# Side-chain swaps in a nanobody against a Pseudomonas DUF1652 protein

The site on this DUF1652 domain-containing protein from Pseudomonas posed a mixed chemical problem. A strand offering backbone hydrogen bonds and hydrophobic side chains lay beside a helix bearing acidic ones, so a binder had to cover nonpolar surface while accommodating nearby charges.

Target sequence: MFLSALELRNIIESSFLPKRCQCTLSPDLSMTVKVYSDRETDHLDLMVTGINAKQLNGCREINDLIAELRSDMQLRTMADAQPLHPDRKAL

Starting nanobody: EVQLLESGGGEVQPGGSLRLSCAASGFTFSDYLMSWYRQAPGKQREWVSTIDVGGTIHYAESVKGRFTISRDNAKNTLYLQMSSLRAEDTAVYYCARIDRTSRGRYRLNYIAVWGQGTLVTVKP

All structures and outcomes described here were computed, with each swap judged at the predicted interface, and none was measured. Residues are numbered sequentially along each chain, without an antibody numbering scheme.

## CDR3 along the target's strand and helix

The first candidate carried Y110N, replacing a CDR3 tyrosine that rested against target L75 and T77. Its predicted interaction lost strength against the starting design. The variant could not be placed with confidence, so it is only an inference that asparagine was too small and polar to stand in for the ring.

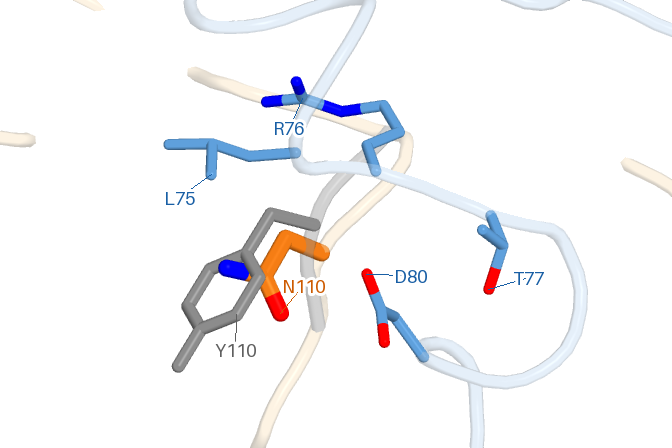
Y110N near target L75, R76 and T77, with the old side chain in gray, the new one in orange and target residues in blue. The close-ups each come from a single predicted structure, whose polar contacts are dashed; some don't hold up in repeat predictions, and the text doesn't count them.

R105G removed a binder side chain that lay against target V48 and I51 and formed a salt bridge with E68. The outcome for modelled engagement was a loss. No reliable pose emerged, but glycine could supply neither charge nor nonpolar cover and may have loosened the loop.

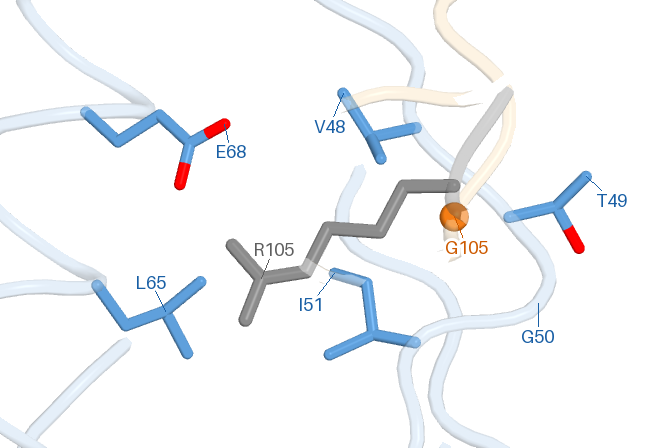
R105G beside target V48, I51 and E68.

Y110P put proline in place of the ring that met target L75 and T77. This swap greatly weakened predicted binding and left the pose uncertain. Beyond losing the aromatic surface, proline removes a backbone NH and restricts the chain, which may have distorted CDR3.

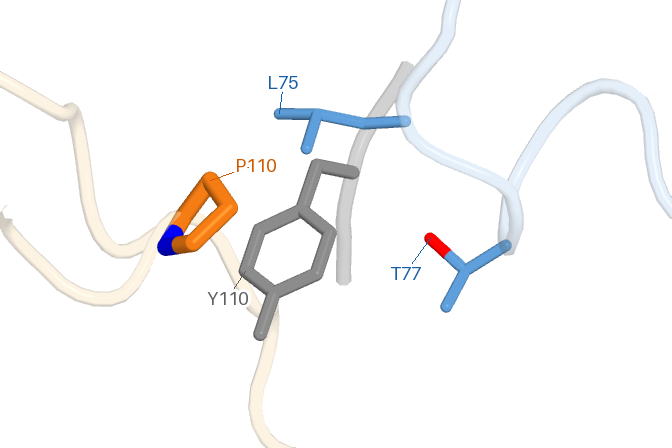
Y110P laid onto the earlier design's pose, with target L75 and T77.

I111L altered the next CDR3 residue, which only grazed target T77. Against the starting design, the computed outcome was strongly negative for binding. There was no dependable pose, and so slight a contact did not explain the loss; isoleucine's branching may have supported the loop itself.

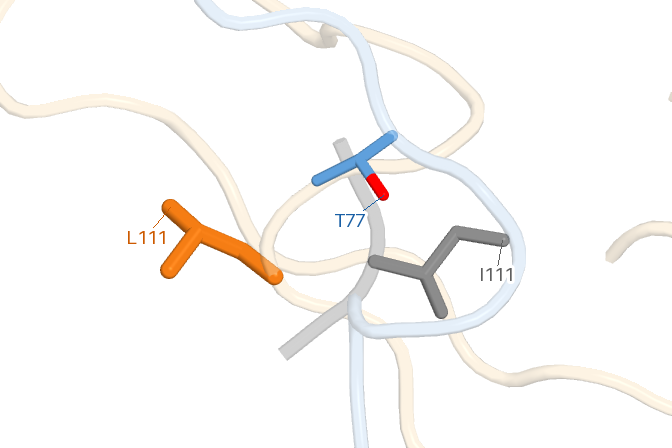
I111L near target T77.

N109R replaced a binder asparagine that hydrogen-bonded to the backbone of target D45 and D72, nestled against D45 and L46, and bonded to T77 through its own backbone. The prediction was a large regression, with no trustworthy placement. Long, charged arginine probably fitted poorly where the short amide had been.

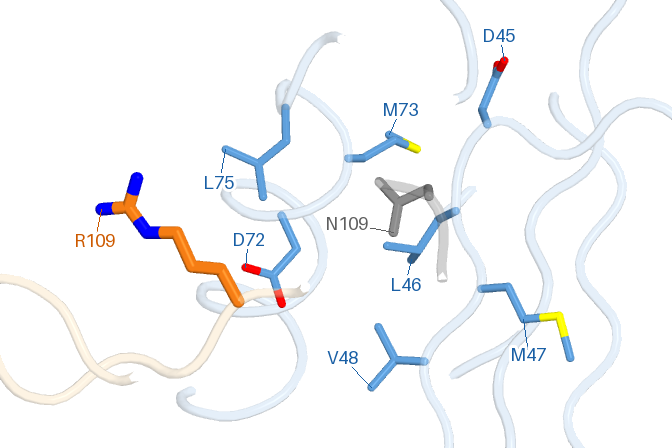
N109R laid onto the earlier design's pose, among target D45, L46, M47 and D72.

Y106N changed a binder residue that both paired backbone to backbone with target T49 and leaned on it. The swap badly hurt predicted binding. The pose was unresolved, but since asparagine can make the same backbone bond, the missing ring was a plausible cause.

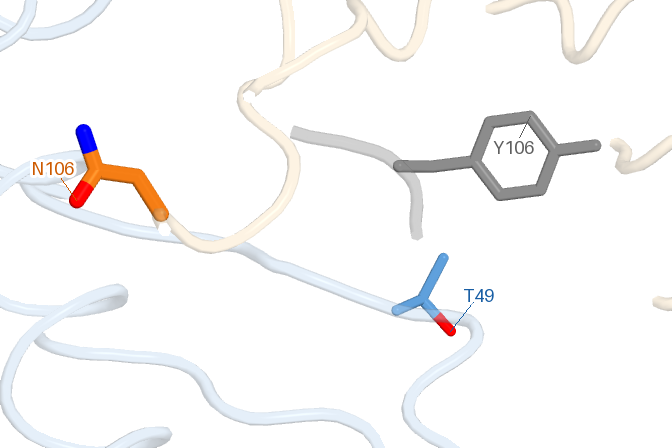
Y106N superimposed on the earlier design's pose, beside target T49.

N109W put the largest side chain where asparagine had bridged the backbone of target D45 and D72. The modelled interaction was far weaker than that of the starting design, which remained the best design so far. No convincing pose was found, and the indole may have been too bulky for this arrangement of the loop.

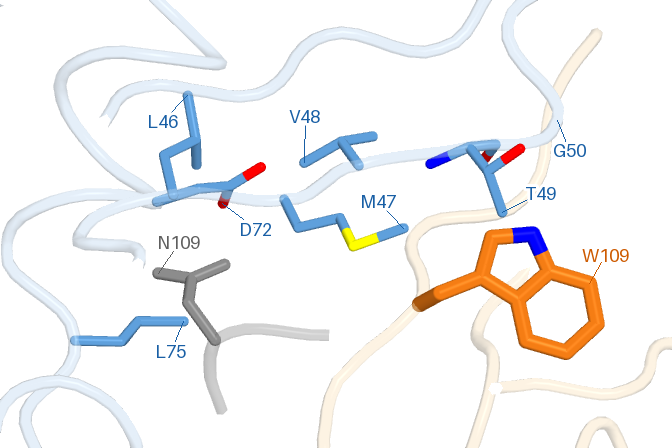
N109W superimposed on the earlier design's pose, with target L46, M47, V48 and D72.

## CDR2 outside the contact surface

V53P replaced a CDR2 valine that had no consistent contact with the target. Predicted engagement improved, and the swap was carried forward. Proline made no lasting contact either, but the binder shifted on the target. Direct contacts therefore did not explain the gain, although a stiffer CDR2 might have favored the new seating.

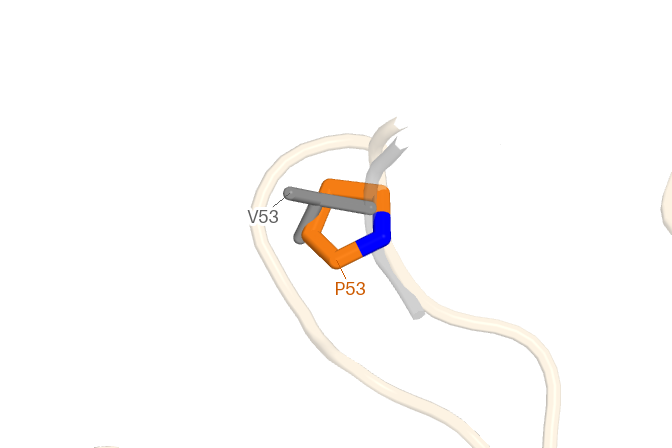
V53P, with no target residue close enough to be drawn.

## Around target T49 and the neighboring helix

On the P53 background, R105Y exchanged the arginine that, in the starting model, covered target V48 and I51 and paired with E68. It strengthened predicted binding and was kept. The tyrosine lay against target V48, G50, I51 and E68 and hydrogen-bonded to E68 and D72. Hydrogen bonds also appeared from binder H58 to target T49 and from binder N109 to the backbone of target M47. A ring tipped with a hydroxyl apparently served both the nonpolar patch and the acids, making a positive charge unnecessary here.

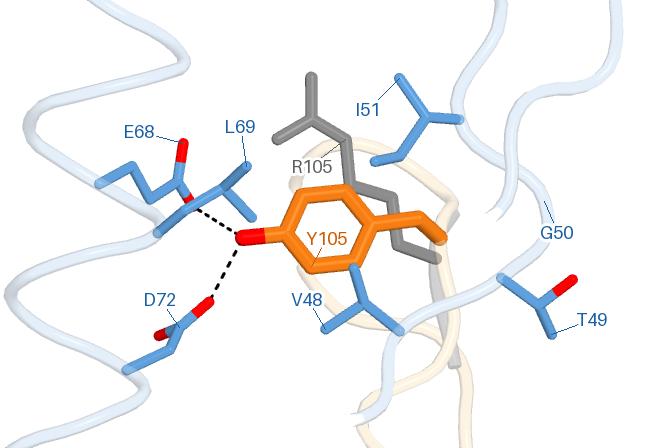
R105Y among target V48, G50, I51, E68 and D72.

Y106T shortened the binder residue that paired with and rested on target T49. Compared with the best design so far, now V53P/R105Y, the computed outcome was strongly negative. Threonine kept the backbone pairing and added hydrogen bonds to T49, but the pose moved, binder W47 left target K34, and binder H58 lost its bond to T49. Together with Y106N, this suggested that small polar side chains could not replace the ring.

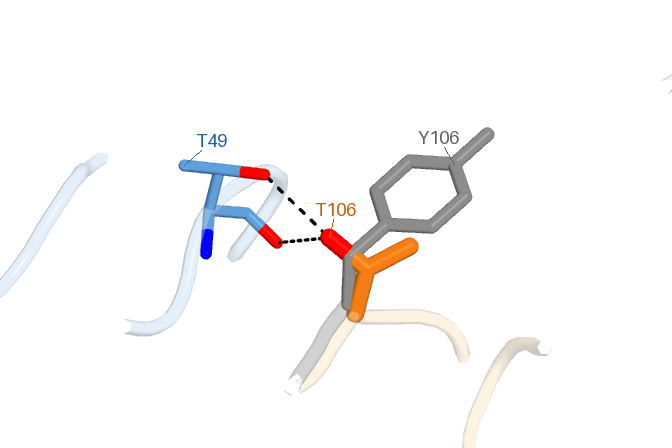
Y106T beside target T49.

In CDR1, L33I changed a leucine that only brushed target T49. The candidate was predicted to fall far behind the best design so far. Isoleucine touched T49 just as lightly, and binder N109 gained a backbone pairing with target M47, while the contacts of binder W47 with target K34 and binder H58 with T49 disappeared. The cause was probably indirect, perhaps altered packing within the nanobody.

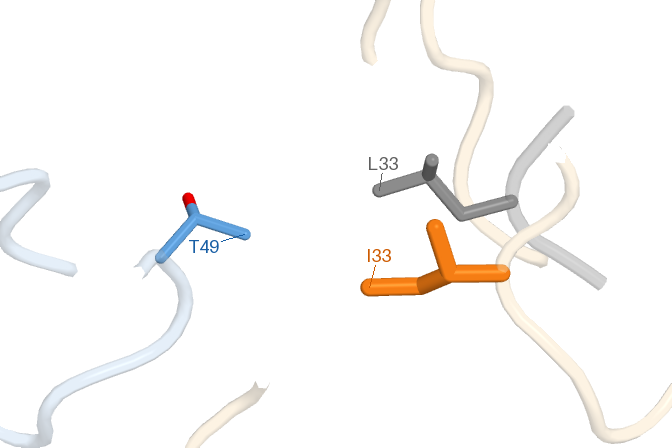
L33I near target T49.

In CDR2, H58F replaced the histidine that hydrogen-bonded to target T49. The swap was about neutral for predicted binding and was not retained. Phenylalanine merely skimmed target T32 and T49, and binder W47 again parted from target K34. Since this contact and the histidine's bond could be lost at little cost, their loss alone seemed insufficient to explain Y106T or L33I.

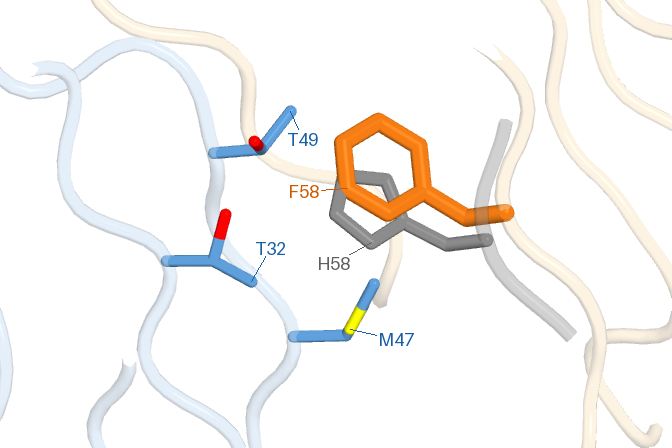
H58F with target T32, M47 and T49.

## CDR3 beside the loop beyond the helix

N109F replaced the binder asparagine, which now bonded to the backbone of target D45 and M47 and touched L46. The modelled interaction roughly kept the strength of the best design so far, and asparagine stayed. In a shifted pose, the ring contacted target L44, D45, L46, M47 and R76, while framework Q44 and W114 lost target H43 and L84, respectively. New packing may have offset those losses and the missing hydrogen bonds. Arginine and tryptophan had been tried before V53P/R105Y, so this tolerance could reflect either phenylalanine's shape or the changed background.

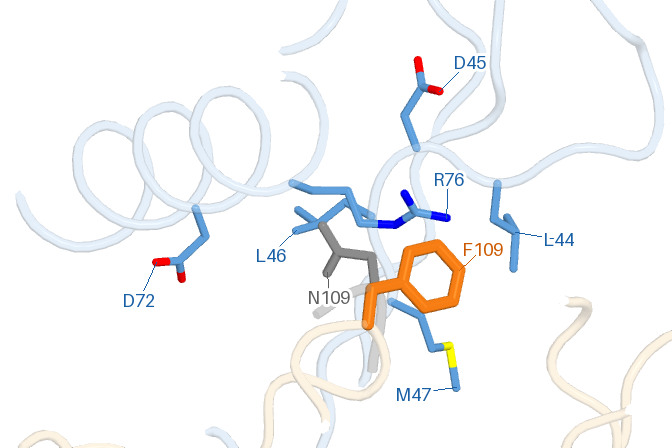
N109F among target L44, D45, L46, M47 and R76.

Y110D introduced an acid at a binder position that by now had no persistent target contact. The outcome for predicted engagement was a loss. Aspartate also found no steady partner, although binder W114 gained contact with target H85. The contacts did not account for the result, but the three swaps at this position hinted that tyrosine helped shape CDR3.

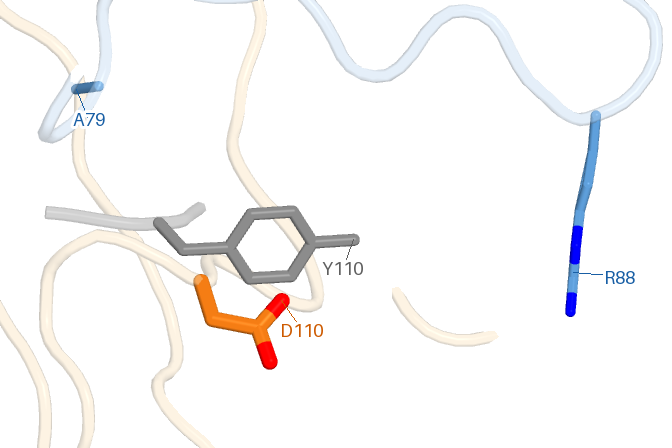
Y110D with target A79 and R88.

## CDR1 and CDR2 facing the target's strands

H58D placed an acid where the binder's histidine hydrogen-bonded to target T49. It strengthened predicted binding and was carried forward. Aspartate formed a salt bridge with target K34, and binder Y105, L108 and N109 gained packing against target D72, T49 and D45, respectively. Because phenylalanine had made little difference, the gain probably came from pairing with the lysine more than from removing histidine.

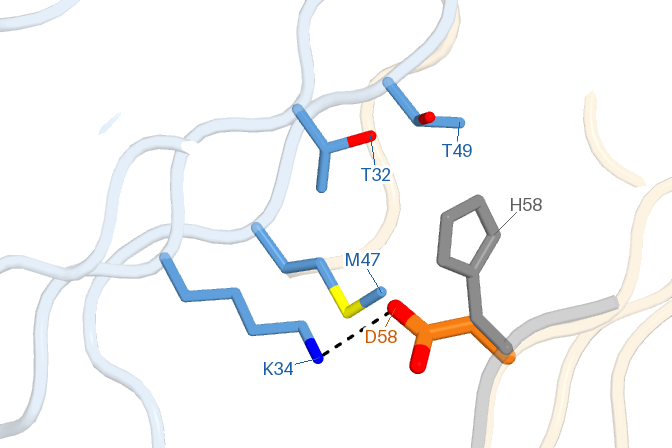
H58D with target T32, K34, M47 and T49.

L33Y enlarged the CDR1 residue that lightly touched target T49. Against the best design so far, the computed outcome was negative for binding. Tyrosine settled onto T49 and binder Y110 reached target L75, but binder W47, Y105 and N109 lost their packing against target K34, D72 and D45, respectively. The closer local contact seemed to come at the expense of the wider fit.

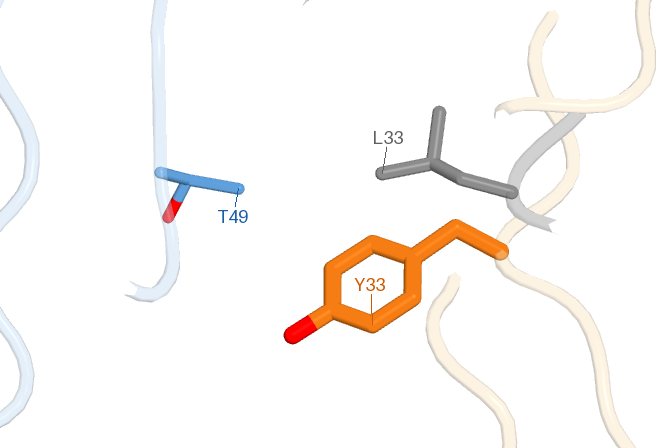
L33Y beside target T49.

## The interface as a whole

The best design overall was V53P/R105Y/H58D. It was predicted to bind far better than the starting nanobody, with moderate confidence in the modelled interface.

Final nanobody: EVQLLESGGGEVQPGGSLRLSCAASGFTFSDYLMSWYRQAPGKQREWVSTIDPGGTIDYAESVKGRFTISRDNAKNTLYLQMSSLRAEDTAVYYCARIDRTSRGYYRLNYIAVWGQGTLVTVKP

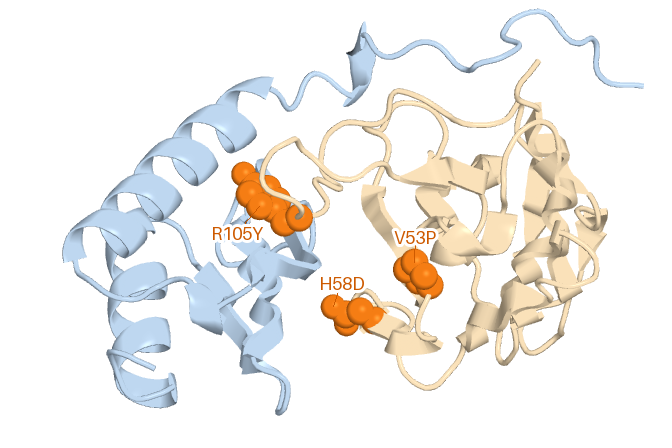
The final complex, with the target in pale blue, the binder in pale orange and side chains that differ from the start as orange spheres.

The predictions favored a CDR3 running along the target's strand, with binder Y106 and L108 paired to the backbone of target T49 and M47, and the compact amide of binder N109 bonding to nearby target backbone. The helix acids E68 and D72 were met by salt bridges from binder R103 and R107 and by a tyrosine at 105, which also covered target V48 and I51. Outside CDR3, the models favored proline at 53 and an acid at 58 opposite target K34, while framework W47 covered target K34, L44 and M47. The roles of binder W47, R103, R107 and L108 rested on modelled contacts alone, since none was swapped.

In the binder, the predictions argued against glycine at 105, small polar residues at 106, and arginine or tryptophan at 109. They also favored keeping L33, Y110 and I111, where every swap tried was costly even when the residue had little contact with the target.